The binder, a 113-residue nanobody, covered a largely helical face of a DUF503 domain-containing protein from Anaerobium acetethylicum, along with some adjoining strand residues. This surface mixed charged and polar side chains with hydrophobic ones. All structures and changes in binding described here came from computation, and none was measured.

Target sequence: MVTGTAKITMYAPWVHSLKEKRMIVKSVCAKVRNKFNVSISEVEEQDTHQSIVLGLACVTGDAAFADRVIDHVLNFIEEITEAEIVDVKRELL

Starting nanobody: QVQLVESGGGLVQPGRSLRLSCAASGYTISSDLAAWYRQAPGKQRELVASILSKGRTNYADSVKGRFTISRDNGKNTVYLQMNSLKPEDTAVYYCNVDYPKYWGQGTQVTVSS

Computed backbone of the complex, before any changes:
Amino acid sequence: MVTGTAKITMYAPWVHSLKEKRMIVKSVCAKVRNKFNVSISEVEEQDTHQSIVLGLACVTGDAAFADRVIDHVLNFIEEITEAEIVDVKRELL
Amino acid sequence: QVQLVESGGGLVQPGRSLRLSCAASGYTISSDLAAWYRQAPGKQRELVASILSKGRTNYADSVKGRFTISRDNGKNTVYLQMNSLKPEDTAVYYCNVDYPKYWGQGTQVTVSS
Repeated sequence: MVTGTAKITMYAPWVHSLKEKRMIVKSVCAKVRNKFNVSISEVEEQDTHQSIVLGLACVTGDAAFADRVIDHVLNFIEEITEAEIVDVKRELL
Repeated sequence: QVQLVESGGGLVQPGRSLRLSCAASGYTISSDLAAWYRQAPGKQRELVASILSKGRTNYADSVKGRFTISRDNGKNTVYLQMNSLKPEDTAVYYCNVDYPKYWGQGTQVTVSS
């Protein structure tokens, strides 16, 4: 059993309220969960309106597949939002 | 039909450099994710580096700072620049797109005195 994890830090410079940021977070997480068999949620910076930190996890029997799921999720996030991914810390457990 | 052809492998001394190439036909590399994997005898295949559609890269910890993945969309080719090679880098290196579907035949890299 392999668990793939990623902490994804994003920046949304046009966002001026927490309400607007949380709408972006909800939209991204819902779309990712709809397309991929992964767990994803906001895990840090919940009270900062331009910073978004998402936690991602997937379970698989194959380490190579876990890595590629993370790549595909990151690629999809870049397609569906204007928020810029500024850091990714990923790990296979 | 999709074809990936790796080249640029060989036998080199530790500390030297190699540049691997993966030329694609029947598939547009610039529109998708591409990756380099490697497999040493008796070991599982492992991700070495990946490059996303918009150019974000990721590297295995063991090669970070030494290897660079890049893409030339005009030549429909993905590269892996491997600097400061170590004996531990000895493996067959495979190019991959549209995981798990399309793989090249592999190119052998051997780092030995």

Residues were numbered sequentially along each chain, without an antibody numbering scheme. Every mutation was made in the binder, and each round was built on and compared with the current lead, initially the starting nanobody.

## Round 1: positions 53 and 54

With Ser53 to His and Lys54 to Arg, both in CDR2, the binder was predicted to bind much worse. Ser53 had hydrogen-bonded to the target's Asn75, with both backbone and side-chain bonds involved, and Lys54 to the backbone of the target's Glu78. The variant had no reliable pose. Histidine may have been too bulky for the serine's site, but the two mutations could not be assessed separately.

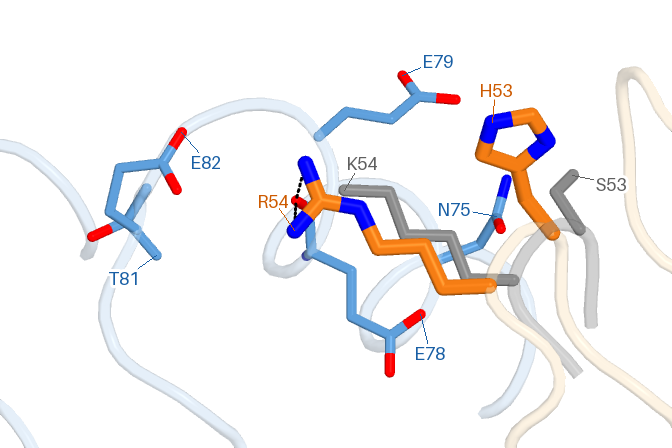
Ser53 to His and Lys54 to Arg near the target's Asn75, Glu78 and Glu79, with old side chains in gray, new ones in orange and target residues in blue. Dashes in these pictures mark polar contacts in a single prediction; the text goes by what most predictions agree on, which may be fewer bonds.

## Round 2: positions 33 and 56

Leu33 to Trp in CDR1 and Arg56 to Leu in CDR2 together made the modelled interaction far weaker. Leu33 had rested against the target's Asp71, His72 and Asn75. Arg56 had formed a salt bridge with the target's Glu78, while hydrogen-bonding to the backbone of its Ile85 and lying against that residue. No dependable complex emerged. Crowding by tryptophan, loss of arginine's polar bonds, or both could have been responsible.

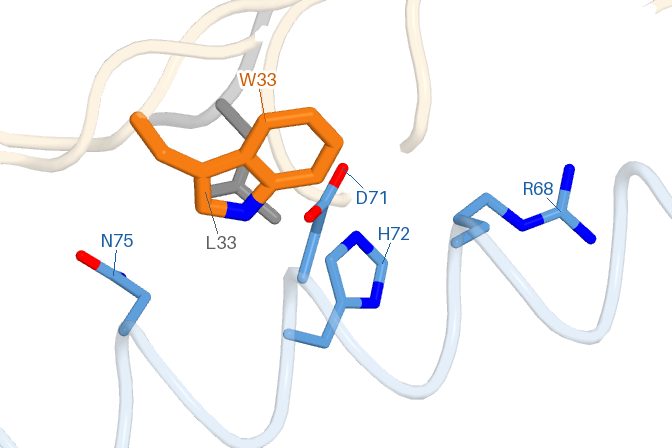
Leu33 to Trp beside the target's Arg68, Asp71, His72 and Asn75.

## Round 3: positions 33 and 54

The pairing of Leu33 to Glu with Lys54 to Arg was expected to hurt severely. The binder could no longer be placed with confidence. Glutamate would have brought a negative charge close to the target's Asp71, a plausible source of repulsion. Arg54, however, had also been present in round 1 and could have contributed to both losses.

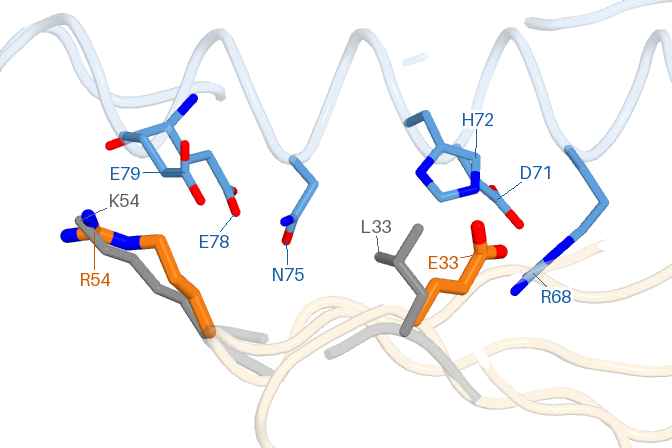
Leu33 to Glu and Lys54 to Arg, overlaid on the earlier pose near the target's Asp71, His72, Asn75 and Glu78.

## Round 4: position 33

Leu33 to Thr, made alone, was far inferior by the score. Leucine's packing on the target's Asp71, His72 and Asn75 gave way to an uncertain pose. Although those target residues are polar, their side chains also offer surfaces to pack against, and threonine's hydroxyl may have been poorly suited to that role.

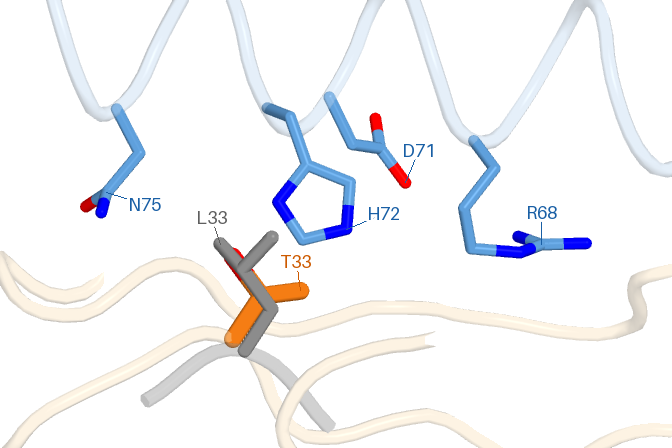
Leu33 to Thr with the target's Arg68, Asp71, His72 and Asn75.

## Round 5: position 52

After Leu52 to Lys in CDR2, the modelled interaction became much weaker. Leu52 had lain against the target's Asp71, Leu74 and Asn75, whereas the lysine variant found no convincing placement. The leucine-to-leucine contact suggested a hydrophobic site, where partly burying a charge would be costly even with an aspartate nearby.

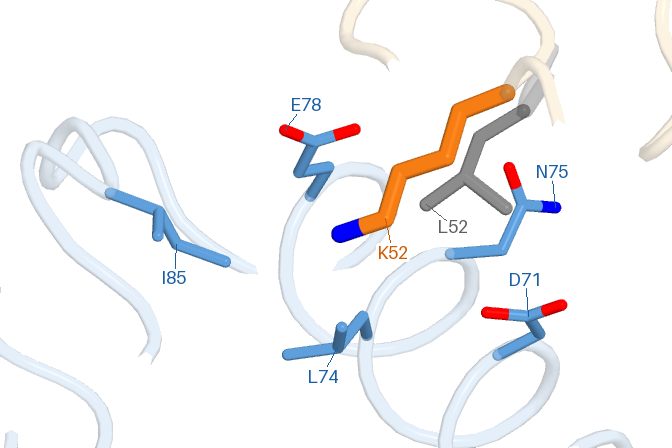
Leu52 to Lys, superimposed on the earlier pose beside the target's Asp71, Leu74, Asn75 and Glu78.

## Round 6: position 52

Leu52 to Ser was predicted to bind far worse. The pose was again unreliable. Serine is small and polar, and probably could not cover the target's Leu74 as leucine had. Taken with the lysine result, this pointed to a need for nonpolar bulk at position 52.

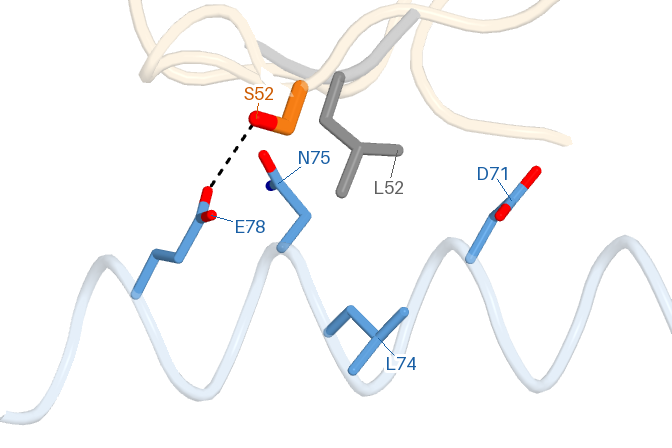
Leu52 to Ser near the target's Asp71, Leu74, Asn75 and Glu78.

## Round 7: position 50

Ser50 to Asn, in CDR2, was expected to hurt substantially. The serine had hydrogen-bonded to the target's Asp71, and the variant yielded no trustworthy complex. Asparagine can also donate a hydrogen bond, so the site may have depended on the short reach and small size of serine.

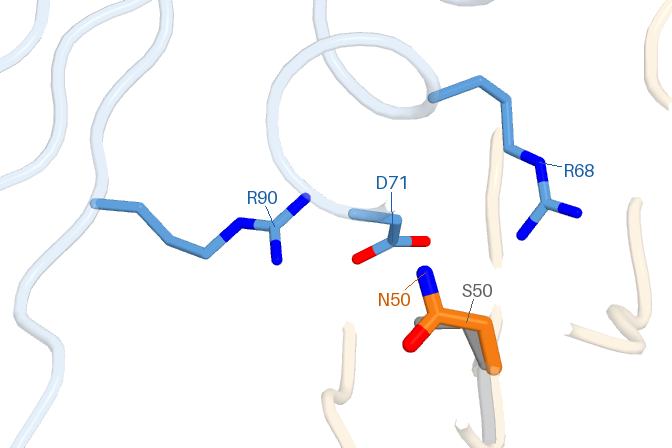
Ser50 to Asn, placed on the earlier pose among the target's Arg68, Asp71 and Arg90.

## Round 8: position 33

Leu33 to Lys gave a design that was greatly inferior by the score. Lysine might in principle have paired with the target's Asp71, but no well-defined pose replaced the leucine's packing. Its length and charge may have been unwelcome so close to the target's Arg68 and His72. The starting nanobody remained the current lead.

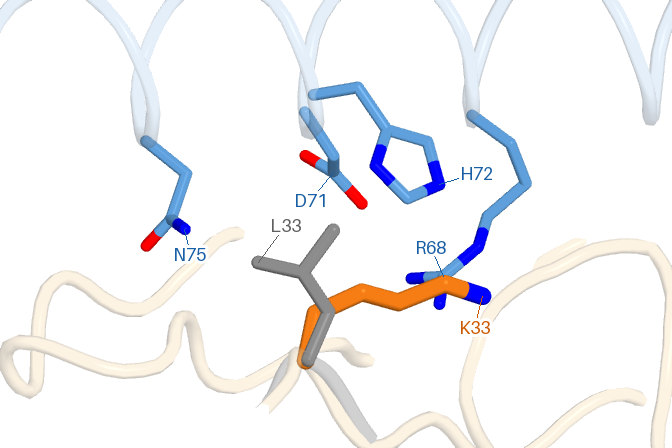
Leu33 to Lys, overlaid on the earlier pose with the target's Arg68, Asp71, His72 and Asn75.

## Round 9: position 33

Leu33 to Val was predicted to bind better. Valine kept the contacts with the target's Asp71, His72 and Asn75, and added both packing and a backbone hydrogen bond with its Arg68. The shorter side chain may have let CDR1 settle closer to the helix. Threonine has nearly the same shape yet had fared badly, which suggested that being nonpolar mattered as well as being compact. Val33 was carried forward.

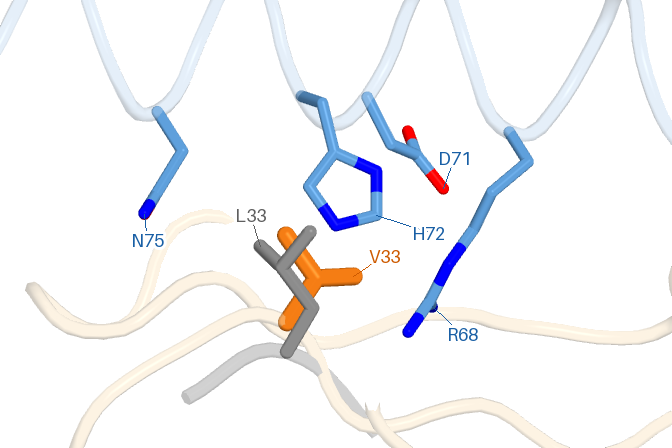
Leu33 to Val against the target's Arg68, Asp71, His72 and Asn75.

## Round 10: position 34

Ala34 to Met, in CDR1, left predicted binding essentially unchanged. Alanine had only grazed the target's Arg68, and methionine made no consistent contact with the target. The position seemed to contribute little to the interface, and Ala34 stayed.

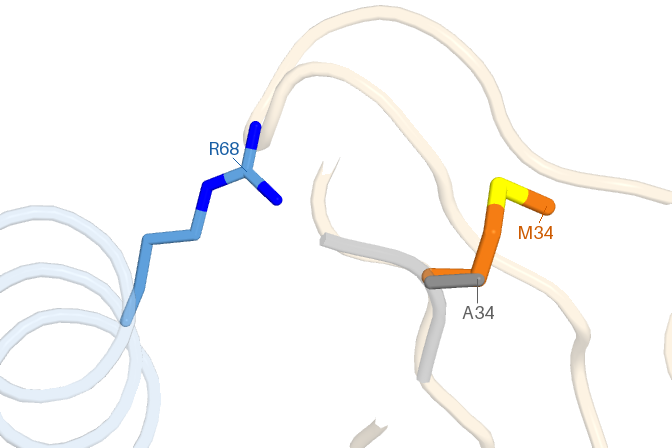
Ala34 to Met near the target's Arg68.

## Round 11: positions 33 and 58

Val33 to Leu, combined with Asn58 to Asp in CDR2, made the modelled interaction far weaker. Val33 had engaged the target's Arg68, Asp71, His72 and Asn75, and Asn58 had leaned on its Arg90. The variant lacked a credible pose. It differed from the starting nanobody only by Asp58, so the return to leucine was unlikely to explain the whole loss. A negative charge at position 58 appeared unfavorable despite the neighboring arginine.

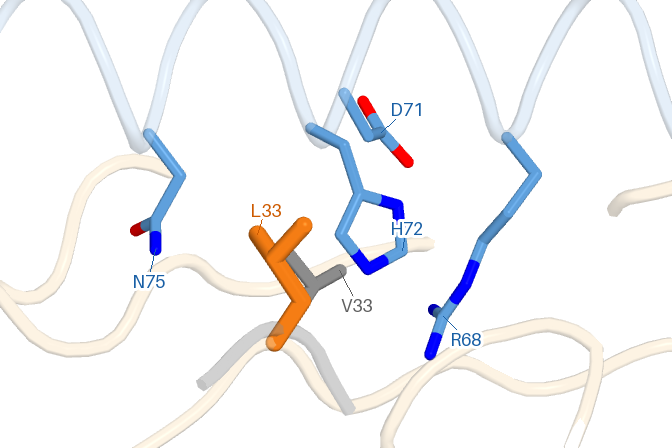
Val33 to Leu, superimposed on the earlier pose beside the target's Arg68, Asp71, His72 and Asn75.

## Round 12: position 56

The Arg56 to Gln variant was predicted to bind much worse. Its placement on the target was uncertain. Glutamine is neutral and shorter than arginine, so it could not form the salt bridge with the target's Glu78 and may not have reached the backbone of Ile85. The same loss could have contributed to the result with leucine in round 2.

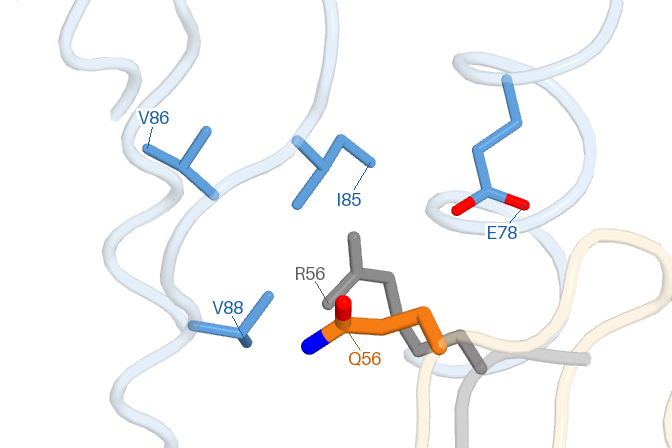
Arg56 to Gln near the target's Glu78, Ile85, Val86 and Val88.

## Round 13: position 99

Tyr99 to Asn, in CDR3, was superior by the score. In the current lead, the tyrosine had packed against the target's Phe65 and Arg68. Asparagine merely brushed Arg68, while the binder's Pro100 came to rest on that residue. Removing the ring may have let the loop sit more comfortably, although the contacts alone did not explain the gain. Asn99 joined Val33 in the current lead.

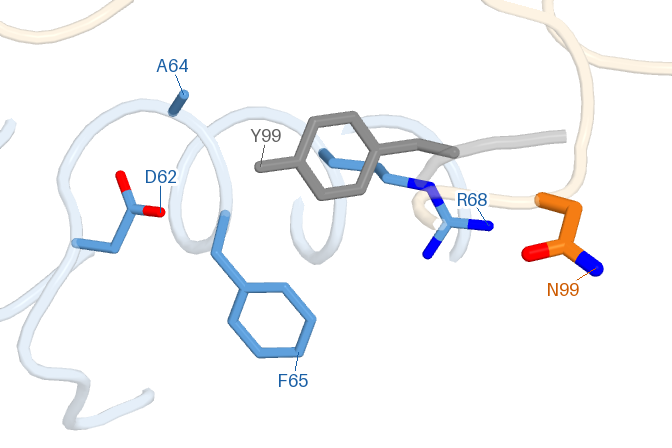
Tyr99 to Asn with the target's Asp62, Ala64, Phe65 and Arg68.

## Round 14: position 52

Leu52 to Lys, now made alongside Val33 and Asn99, was expected to hurt greatly. As in round 5, the leucine's contacts with the target's Asp71, Leu74 and Asn75 gave way to an unresolved pose. The changes in CDR1 and CDR3 had apparently not relaxed the preference for a hydrophobic residue here.

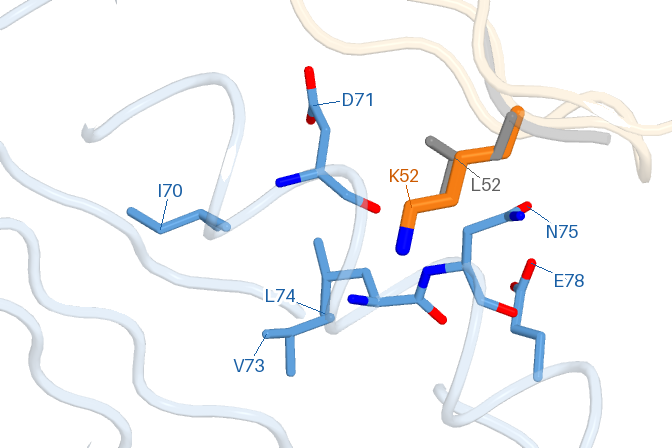
Leu52 to Lys, placed on the earlier pose near the target's Asp71, Leu74, Asn75 and Glu78.

## Round 15: positions 52 and 53

Leu52 to Ile with Ser53 to Gly was far inferior by the score. Isoleucine preserved the packing on the target's Asp71, Leu74 and Asn75 and extended it to Glu78. The binder's Lys54 also gained a backbone hydrogen bond with Glu78, and its Arg56 reached the target's Val88. Glycine, however, kept only the backbone bond to Asn75. Losing the serine hydroxyl, loosening the loop or changing the branching at position 52 may have outweighed the added contacts; the paired mutations left this open.

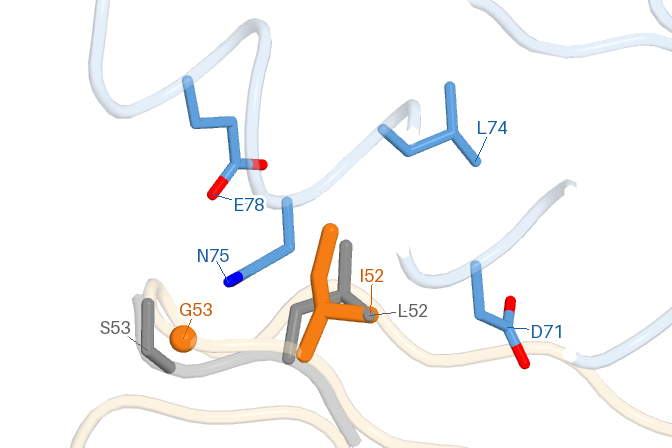
Leu52 to Ile and Ser53 to Gly beside the target's Asp71, Leu74, Asn75 and Glu78.

## Round 16: position 96

With Asn96 to Leu, at the base of CDR3, the modelled interaction stayed about the same. Leucine packed against the target's Arg68, which asparagine had scarcely reached, and the binder's framework Tyr37 gained a hydrogen bond to the backbone of the target's Ala64. These extra contacts brought no clear predicted benefit, and Asn96 was retained.

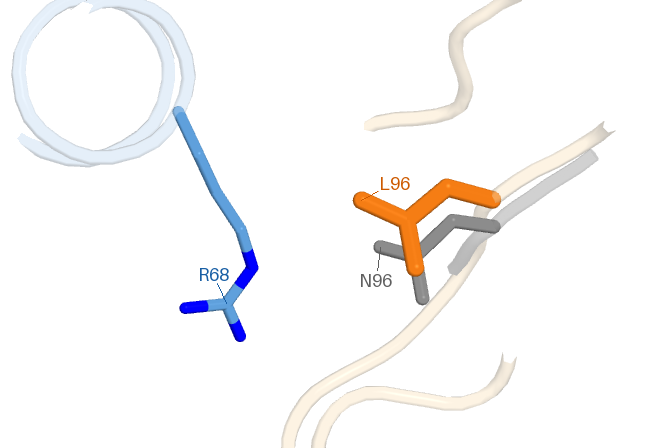
Asn96 to Leu next to the target's Arg68.

## Round 17: positions 58 and 100

Asn58 to Phe and Pro100 to Glu, the latter in CDR3, were together expected to help. Asn58 had contacted only the target's Arg90, whereas phenylalanine also covered its Leu74 and Val88. Position 100 shifted from the target's Arg68 to its Phe65. An aromatic ring spanning a hydrophobic patch between helix and strand offered a plausible explanation, but neither mutation was tested alone. Both entered the current lead.

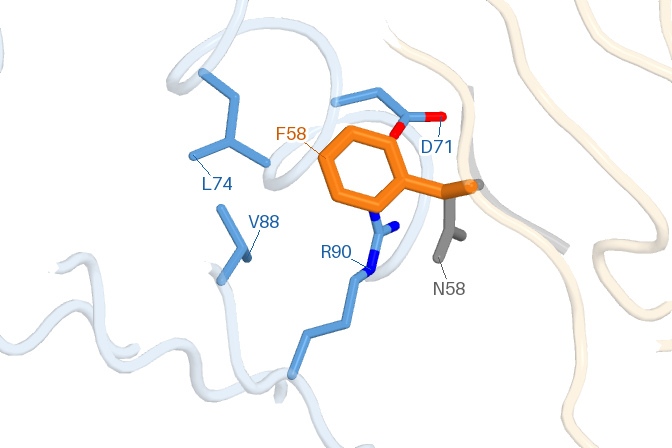
Asn58 to Phe among the target's Asp71, Leu74, Val88 and Arg90.

## Round 18: position 56

Arg56 to Asn was predicted to bind worse. The salt bridge with the target's Glu78 was reduced to a hydrogen bond, and the contacts with its Ile85 disappeared. A new hydrogen bond from the binder's Asp32 to the target's Asn75 did not make up the difference. As with glutamine and leucine, the replacement lacked arginine's charge and reach, and Arg56 was kept.

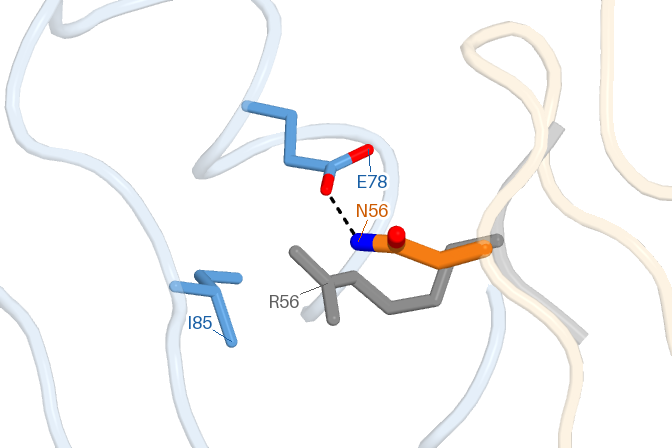
Arg56 to Asn near the target's Glu78 and Ile85.

## The resulting design

The best design overall was that of round 17, carrying Leu33 to Val, Asn58 to Phe, Tyr99 to Asn and Pro100 to Glu. It was predicted to bind far better than the starting nanobody, and its interface was modelled with confidence.

Final sequence: QVQLVESGGGLVQPGRSLRLSCAASGYTISSDVAAWYRQAPGKQRELVASILSKGRTFYADSVKGRFTISRDNGKNTVYLQMNSLKPEDTAVYYCNVDNEKYWGQGTQVTVSS

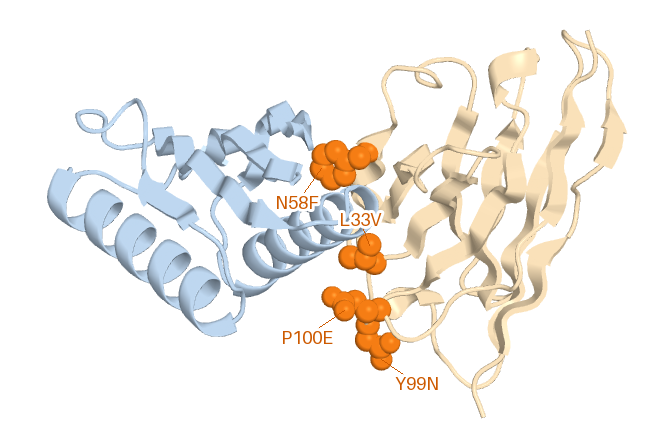
The whole final complex, with the target in pale blue, the binder in pale orange and side chains that differ from the start as orange spheres.

## What the predictions favored

The core of the interface was the target's helical stretch from Asp71 to Glu78. Against it, the predictions favored a compact nonpolar residue at binder position 33, best supplied by valine, and leucine at position 52 over the target's Leu74. Small hydroxyl side chains, Ser50 and Ser53, bonded to the target's Asp71 and Asn75, respectively. Lys54 bonded to the backbone of the target's Glu78, and the long, positive Arg56 linked that glutamate to the target's Ile85.

Around this core, the favored design placed Phe58 over the target's Leu74, Val88 and Arg90 and Glu100 against its Phe65, a pair supported only in combination. Asparagine was preferred to tyrosine at position 99. The binder's Asp98 hydrogen-bonded to the target's His72, and framework residues Tyr37, Leu47 and Trp103 covered the target's Ala64, Asp67 and Arg68, though none of these binder residues was varied.

The predictions argued against polar or charged side chains at positions 33 and 52, asparagine at 50, shorter neutral residues at 56 and aspartate at 58. Replacing Ser53 or Lys54 also looked risky, although each was changed only alongside another mutation. Additional contacts were not enough on their own: this surface appeared to favor well-fitted nonpolar packing with the polar bonds of CDR2 left intact.